Interviewer: The target is a DUF2190 family protein from Rhizobiaceae.

Target sequence: MIDYGGLLLAPLYDVYGVPAILTLDDIDATTADLTAIDKTAGVAVGDNIAVGTVEPGAVIRLSELIAAGLTRESLDGATITFSGNVWRVASHHPKPVPSGEAAGEIILILELQ

Starting binder: YNRRMRGQYARLREAFRERGLESHLPELDRAFERFVRDVERDPGGIIEYNDAFAAVVVELLRAA

Folding the sequences together gives this model.
């Protein structure tokens, strides 16, 4: 089968991703460097978060967590910093690859800190 | 972004060629161009557009 992570995901993140720092909610405040797809640009102007159809979010790859020795559960209570803002990970949801590979993406729902 | 993404696409295209899937390259190229156009017009939809492209890739691999 085709290497989905190397041939489809890596180019996507290399071209469209932004550098991000994940900071865990643990005693040591462990950090990991990764690349995120920034989905905060669709946030509506003003105080009404229901305006528009886009919640602030980001997408990351599970493979980057694994490479750092982490799991999806490591995201519980974490923050992610990119583009000059610190975001709290309010929830995280797996997004598997279409080819059925286990390692895919993780959709993050974010709240500005 | 278009130029960088097109450069990266060459690796996927070569992977199809290595597997003897040259007959599917016109369809793969069309799907990739659609992805690039969609992202150019609406960058906020990039994940969804990449999913659509990936679905074509999977379909073409199964059709072989």
């Amino acid at each position: 089968m085709i290497d989905y992570g190397g041939l489809l995901l890596a180019p996507l993140y290399d071209v469209y991703g932004v550098p991000a720092i994940l900071t865990l909610d643990d005693i040591d405040a462990t950090t990991a460097d990764l690349t995120a797809i920034d989905k905060t640009a669709g946030v509506a102007v003003g105080d009404n978060i229901a305006v528009g159809t886009v919640e602030p979010g980001a997408v990351i790859r599970l493979s980057e967590l694994i490479a750092a020795g982490l799991t999806r559960e490591s995201l519980d209570g974490a923050t992610i910093t990119f583009s000059g803002n610190v975001w709290r990970v309010a929830s995280h949801h797996p997004k598997p690859v279409p080819s059925g590979e286990a390692a895919g993406e993780i959709i993050l729902i974010l709240e500005l800190q | 972004y278009n130029r960088r993404m097109r450069g990266q696409y060459a690796r996927l295209r070569e992977a199809f060629r290595e597997r003897g899937l040259e007959s599917h390259l016109p369809e793969l190229d069309r799907a990739f161009e659609r992805f690039v156009r969609d992202v150019e017009r609406d960058p906020g939809g990039i994940i969804e557009y990449n999913d659509a492209f990936a679905a074509v890739v999977v379909e073409l691999l199964r059709a072989a």

Every structure and every effect on binding discussed here comes from computation rather than measurement.

The first round changes the binder's phenylalanine 35 to glutamine and aspartate 51 to tyrosine. What happens?

Designer: Phe35 rests against target Leu12, while Asp51 forms a salt bridge with target Lys95, near the like charge of Glu105. Computed binding goes down sharply, so the starting design remains the baseline. No reliable bound arrangement emerges. Losing either a hydrophobic contact or a charge pair could be responsible.

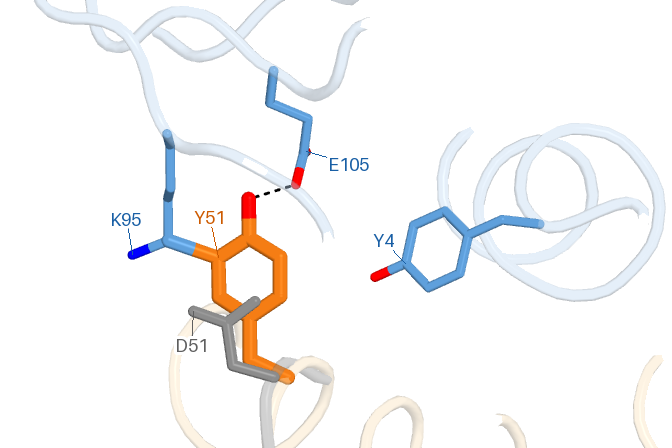
Aspartate 51 to tyrosine, with the old side chain gray, the new one orange, and target Tyr4, Lys95 and Glu105 blue. Only one of the repeated predictions is pictured each time, with dashes for its possible hydrogen bonds; the text follows the consensus of the predictions, so the two can differ.

Interviewer: What about isoleucine 47 to tyrosine, in the binder's third helix?

Designer: Ile47 lies against Ile37, Val59 and Lys95 on the target's strands. The modelled interface deteriorates. The binder cannot be placed with confidence, so I can only suggest that the ring is too bulky there.

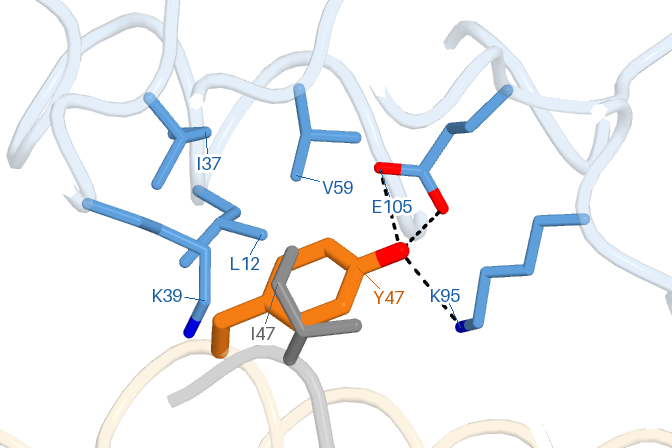
Isoleucine 47 to tyrosine, beside target Ile37, Val59 and Lys95.

Interviewer: And methionine 5 to lysine, in the first helix?

Designer: Met5 touches the target's Pro11, Val15 and Tyr16. Computed binding goes down. The new contacts are uncertain, but a charge probably suits this largely nonpolar patch poorly.

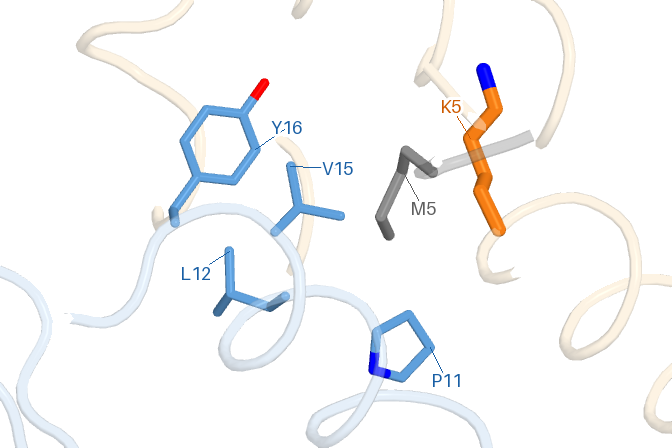
Methionine 5 to lysine, with target Pro11, Val15 and Tyr16.

Interviewer: The next round pairs glutamine 8 to histidine with leucine 61 to tyrosine.

Designer: Gln8, in the first helix, touches target Pro11 and hydrogen-bonds to Asp14. Leu61, in the third, meets target Ile2. The modelled interface improves, and both substitutions enter the baseline. His8 keeps glutamine's contacts and also packs against Asp14, while Tyr61 reaches target Met1 as well as Ile2. Elsewhere, binder Val58 gains target Tyr4, though some other packing is lost. The rings may cover more surface, but neither can be credited alone.

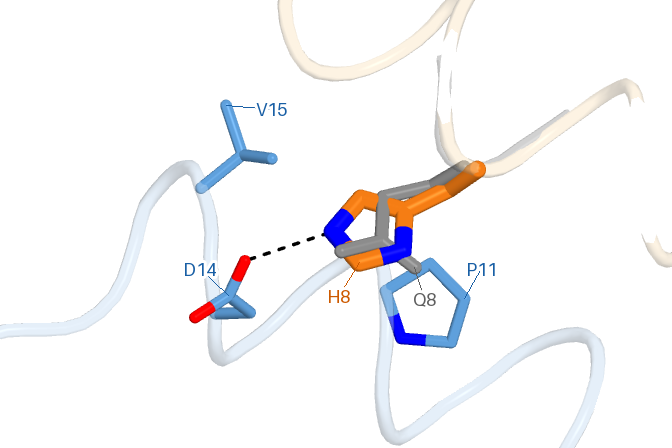
Glutamine 8 to histidine, near target Pro11, Asp14 and Val15.

Interviewer: How does asparagine 50 to glutamine fare?

Designer: Asn50, in the third helix, sits against target Leu12. Computed binding is about the same, so asparagine stays. Gln50 keeps that contact and adds a hydrogen bond to the backbone of target Leu8, whose benefit may be offset by restraining a longer side chain.

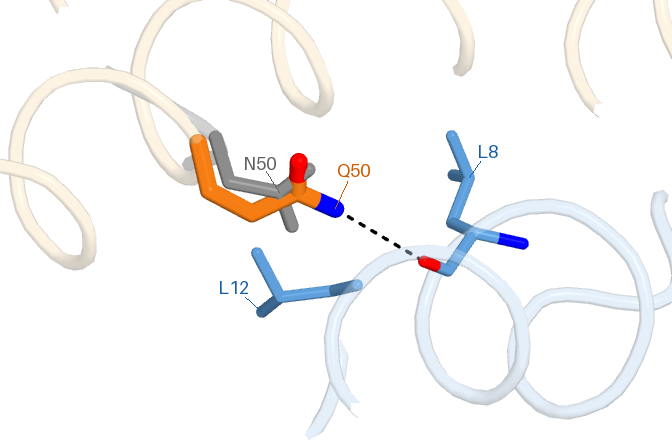
Asparagine 50 to glutamine, with target Leu8 and Leu12.

Interviewer: What of arginine 4 to leucine together with alanine 54 to methionine?

Designer: Arg4 hydrogen-bonds to the backbone of target Asp14 and touches Val15, while Ala54 meets target Tyr4. The modelled interface deteriorates. Leu4 retains only Val15, Met54 contacts target Leu8, Leu9 and Pro98 instead of Tyr4, and binder His8 stops packing against Asp14. The lost hydrogen bond or crowding around methionine could each contribute.

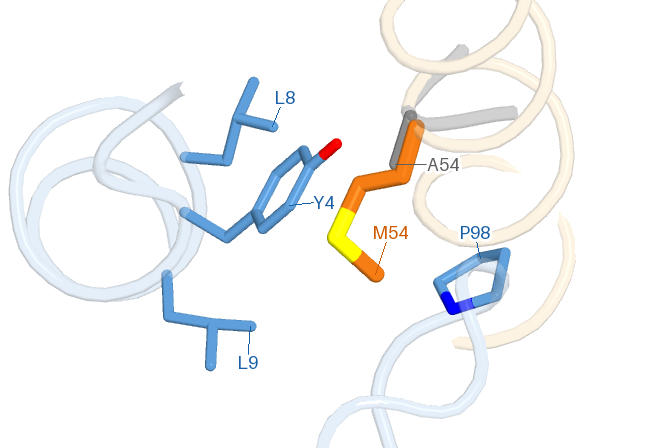
Alanine 54 to methionine, among target Tyr4, Leu8, Leu9 and Pro98.

Interviewer: What does isoleucine 47 to glutamate do?

Designer: In this baseline, Ile47 contacts target Ile37 and Val59. Computed binding goes down. Glu47 forms salt bridges with target Lys39 and Lys95, but loses Ile37 and approaches the negative Glu105. Binder Gly44 also loses its backbone hydrogen bond to Lys39. Taken with the tyrosine result, this suggests a preference for a compact, nonpolar side chain.

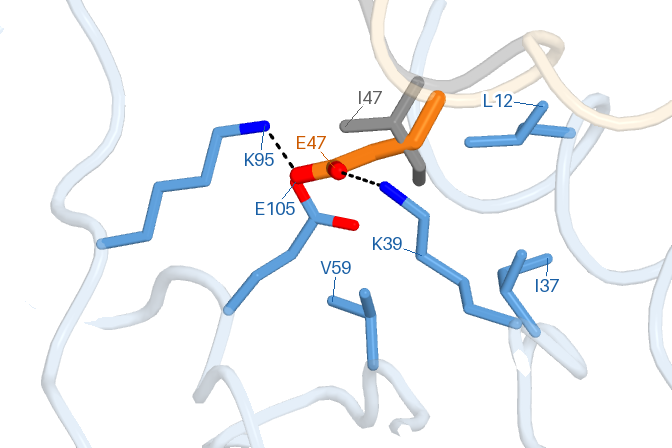
Isoleucine 47 to glutamate, with target Ile37, Lys39, Val59, Lys95 and Glu105.

Interviewer: And valine 36 to leucine, in the second helix?

Designer: Val36 has no consistent contact with the target. The modelled interface improves greatly, and Leu36 joins the baseline. It only grazes target Tyr16, but binder Phe35 now packs against that ring, and binder Ile47 regains target Lys95. The benefit may therefore be indirect, through the way other side chains settle.

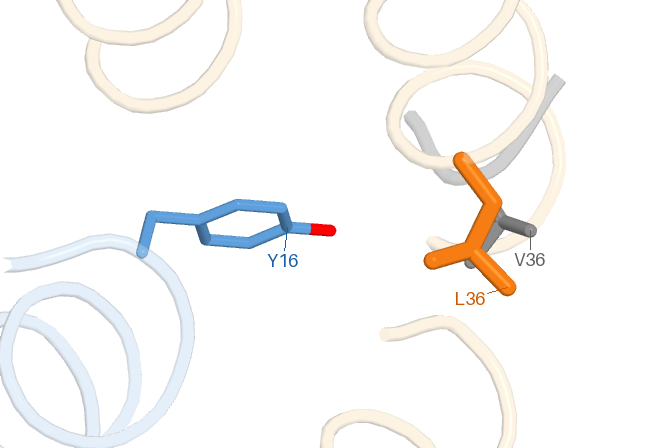
Valine 36 to leucine, near target Tyr16.

Interviewer: What happens with tyrosine 1 to serine?

Designer: Tyr1, in the binder's opening loop, leans on target Val15 and Tyr16. Computed binding goes up, and Ser1 is carried forward. Serine makes only glancing contact with those residues, so the contacts do not explain the gain.

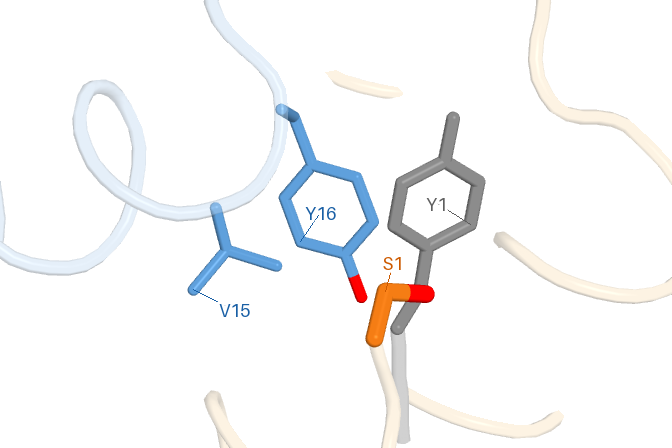
Tyrosine 1 to serine, beside target Val15 and Tyr16.

Interviewer: How about isoleucine 46 to phenylalanine?

Designer: Ile46, early in the third helix, touches target Leu12 and Tyr16. The modelled interface deteriorates. Phe46 keeps both and adds target Ile37, but binder Phe35 loses Tyr16. The larger ring plausibly disturbs a neighbor's packing.

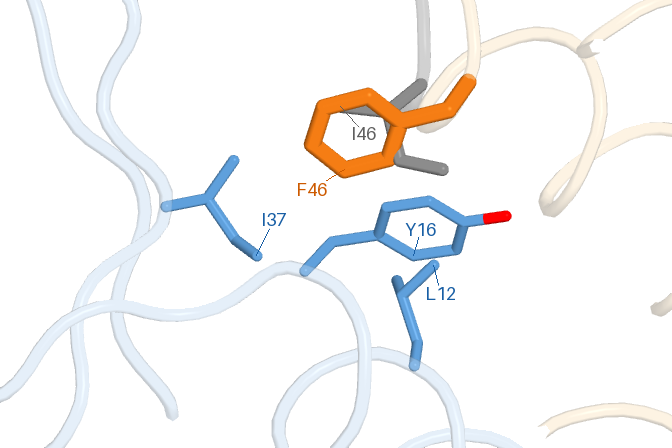
Isoleucine 46 to phenylalanine, with target Leu12, Tyr16 and Ile37.

Interviewer: And isoleucine 46 to leucine?

Designer: Starting from the same contacts with target Leu12 and Tyr16, computed binding holds roughly level, and isoleucine stays. Leu46 also adds target Ile37, without costing binder Phe35 its contact. The position seems to tolerate a similarly sized aliphatic residue, with no evident reward for reaching Ile37.

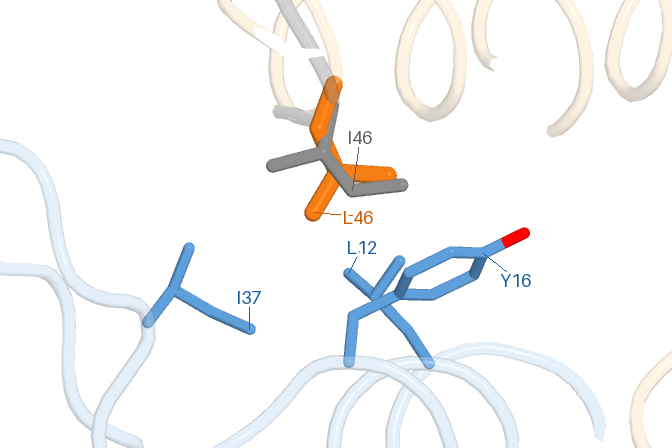
Isoleucine 46 to leucine, with target Leu12, Tyr16 and Ile37.

Interviewer: The next round combines arginine 11 to methionine and phenylalanine 53 to threonine.

Designer: Arg11 only brushes target Leu7, whereas Phe53, in the third helix, packs against target Leu8. The modelled interface deteriorates severely, leaving no trustworthy placement of the binder. I suspect the loss of the large hydrophobic ring, which may also support the binder's fold, but this round cannot separate the substitutions.

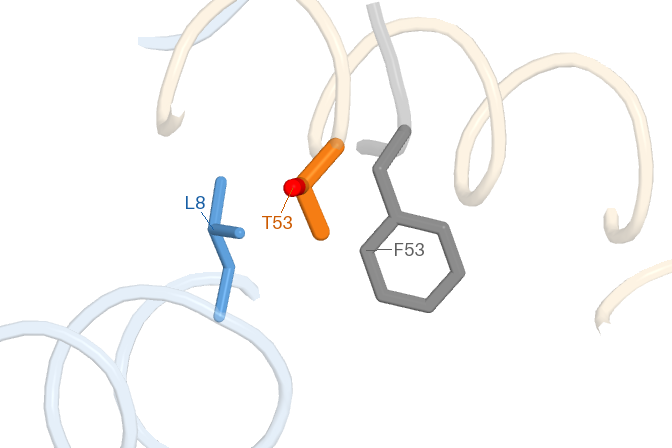
Phenylalanine 53 to threonine, beside target Leu8.

Interviewer: What follows from histidine 8 to valine?

Designer: His8 lies against target Pro11 and Asp14 and hydrogen-bonds to the latter. Computed binding goes down steeply. Val8 keeps only Pro11, and among other shifts, binder Gly44 and Val58 lose target Lys39 and Tyr4, respectively. Glutamine and histidine can both donate a hydrogen bond to Asp14, while valine's side chain cannot, which probably matters.

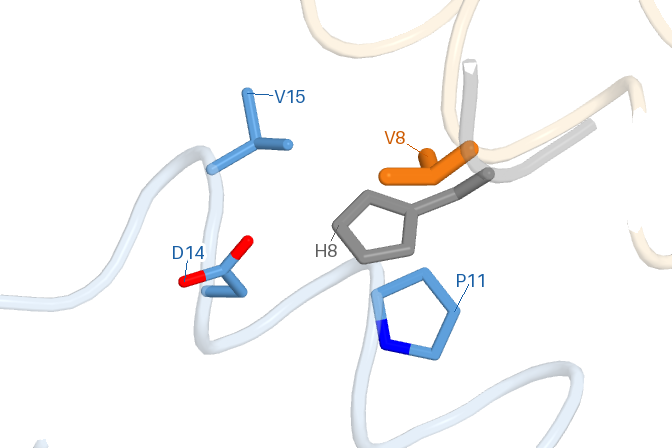
Histidine 8 to valine, near target Pro11, Asp14 and Val15.

Interviewer: What about leucine 12 to methionine with asparagine 50 to glutamate?

Designer: The binder's Leu12, in its first helix, touches target Leu7, and Asn50 touches the target's own Leu12. The modelled interface deteriorates. Met12 adds target Leu8, and Glu50 gains a salt bridge with target Lys95 but sits near Glu105. Binder His8 and Val57 lose their packing against target Asp14 and Leu8, respectively. Those losses may outweigh the gains, though neither substitution can be singled out.

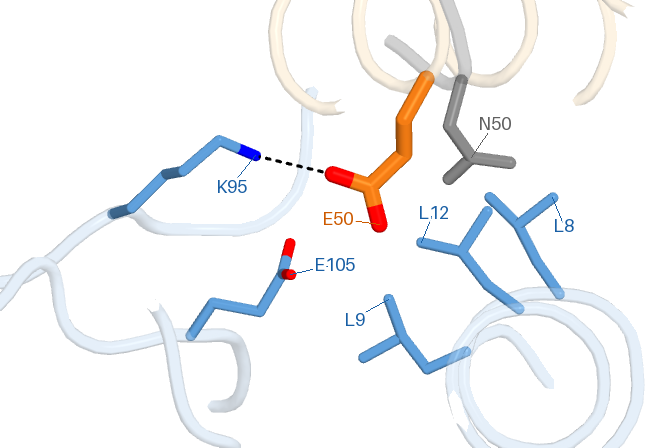
Asparagine 50 to glutamate, with target Leu12, Lys95 and Glu105.

Interviewer: And leucine 12 to tryptophan on its own?

Designer: Binder Leu12 again starts against target Leu7. Computed binding goes down by a wide margin. Trp12 touches target Leu7 and Pro11 and hydrogen-bonds to the Leu7 backbone, yet binder His8 no longer packs against target Asp14, nor Val58 against target Tyr4. The bulky ring may push other parts of the interface out of position.

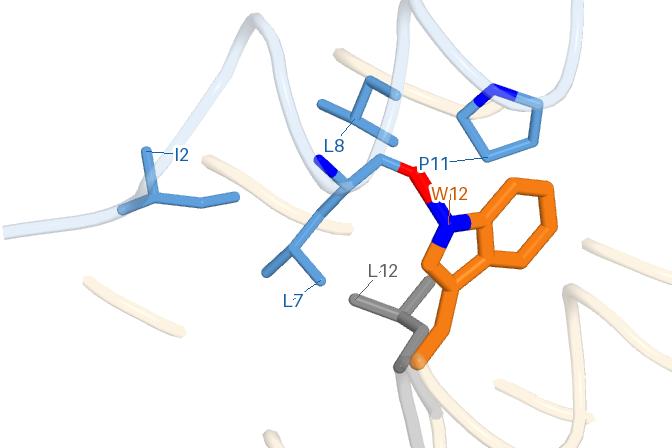
Leucine 12 to tryptophan, among target Ile2, Leu7, Leu8 and Pro11.

Interviewer: How does aspartate 51 to proline turn out?

Designer: Asp51 pairs with target Lys95, close to Glu105. The modelled interface deteriorates markedly. Pro51 scarcely reaches Lys95, and binder Gly44 loses its hydrogen bond to target Lys39, although binder Ile47 gains contacts with both lysines. Proline removes the salt bridge and may distort the third helix, which together likely outweigh any relief from charge repulsion.

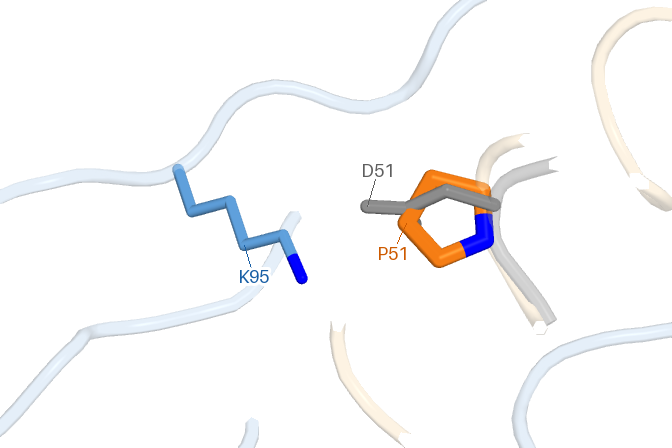
Aspartate 51 to proline, beside target Lys95.

Interviewer: What does arginine 11 to valine do?

Designer: Arg11, in the first helix, just skims target Leu7. Computed binding is essentially unchanged, and the baseline keeps arginine. Val11 makes equally faint contact, suggesting that this position contributes little.

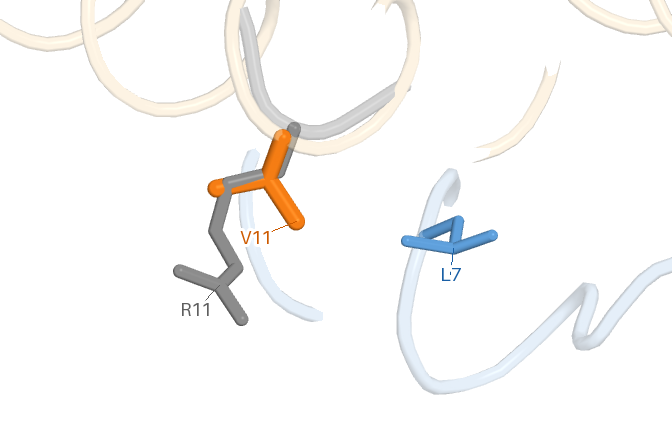
Arginine 11 to valine, near target Leu7.

Interviewer: And histidine 24 to arginine with glycine 44 to glutamate?

Designer: His24, in the second helix, has no lasting target contact, and Gly44, in a loop, hydrogen-bonds through its backbone to target Lys39. The modelled interface is much the same, so neither substitution is kept. Arg24 likewise finds no steady partner, and Glu44 preserves the bond, presumably because it needs no particular side chain.

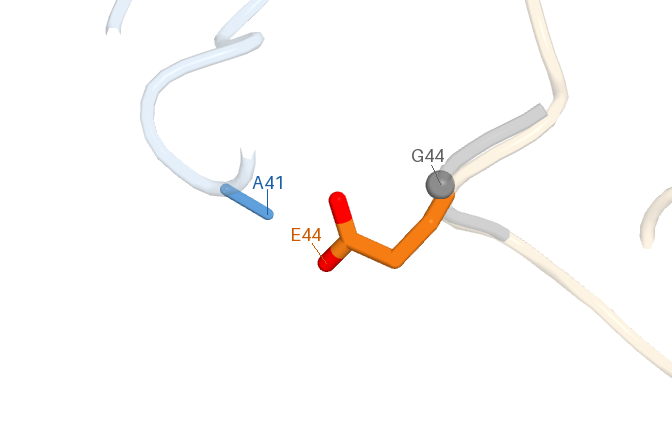
Glycine 44 to glutamate, near target Ala41.

Interviewer: What about glutamate 48 to aspartate?

Designer: Glu48, in the third helix, forms a salt bridge with target Lys39. Computed binding goes down sharply. Asp48 pairs with target Lys95 instead, and binder Ala54 picks up target Pro98. Since the charge is unchanged, glutamate's longer reach to Lys39 is probably what counts.

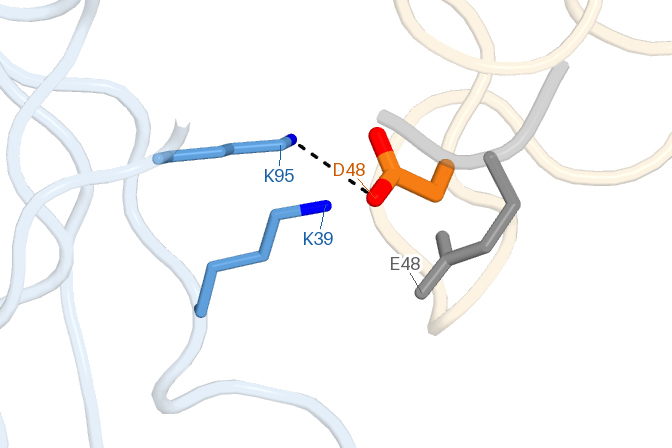
Glutamate 48 to aspartate, with target Lys39 and Lys95.

Interviewer: Which design ranks highest overall?

Designer: The one carrying tyrosine 1 to serine, glutamine 8 to histidine, valine 36 to leucine and leucine 61 to tyrosine. Its computed binding is far better than the starting design's, and its interface is confidently predicted.

Final binder: SNRRMRGHYARLREAFRERGLESHLPELDRAFERFLRDVERDPGGIIEYNDAFAAVVVELYRAA

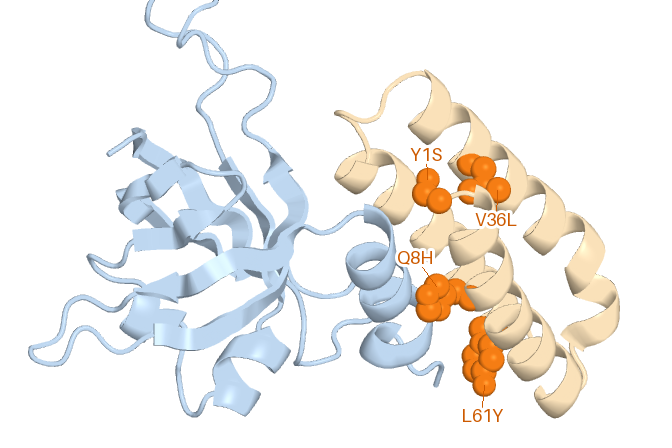
The final complex, with the target pale blue, the binder pale orange, and the side chains that differ from the start as orange spheres.

Interviewer: So what does this target want from a binder?

Designer: The predictions favor nonpolar cover for the target's helical Leu7, Leu8, Pro11, Leu12, Val15 and Tyr16, supplied by binder Met5, Leu12, Phe35, Val39, Ile46, Phe53 and Val57. They favor isoleucine or leucine at binder position 46, and isoleucine at 47 against target Ile37 and Val59. At the edges, they prefer Leu36 and a small Ser1, with Tyr61 supported only in combination with His8.

Among polar contacts, they favor a hydrogen-bond donor at binder position 8, with Arg4 alongside, for target Asp14. They also favor Glu48 reaching target Lys39 and Asp51 pairing with target Lys95.

They disfavor aromatic bulk at binder positions 12, 46 and 47, lysine at 5, glutamate at 47, a shorter acid at 48 and proline at 51. In these models, an added contact often fails to help when existing ones are lost to make room for it.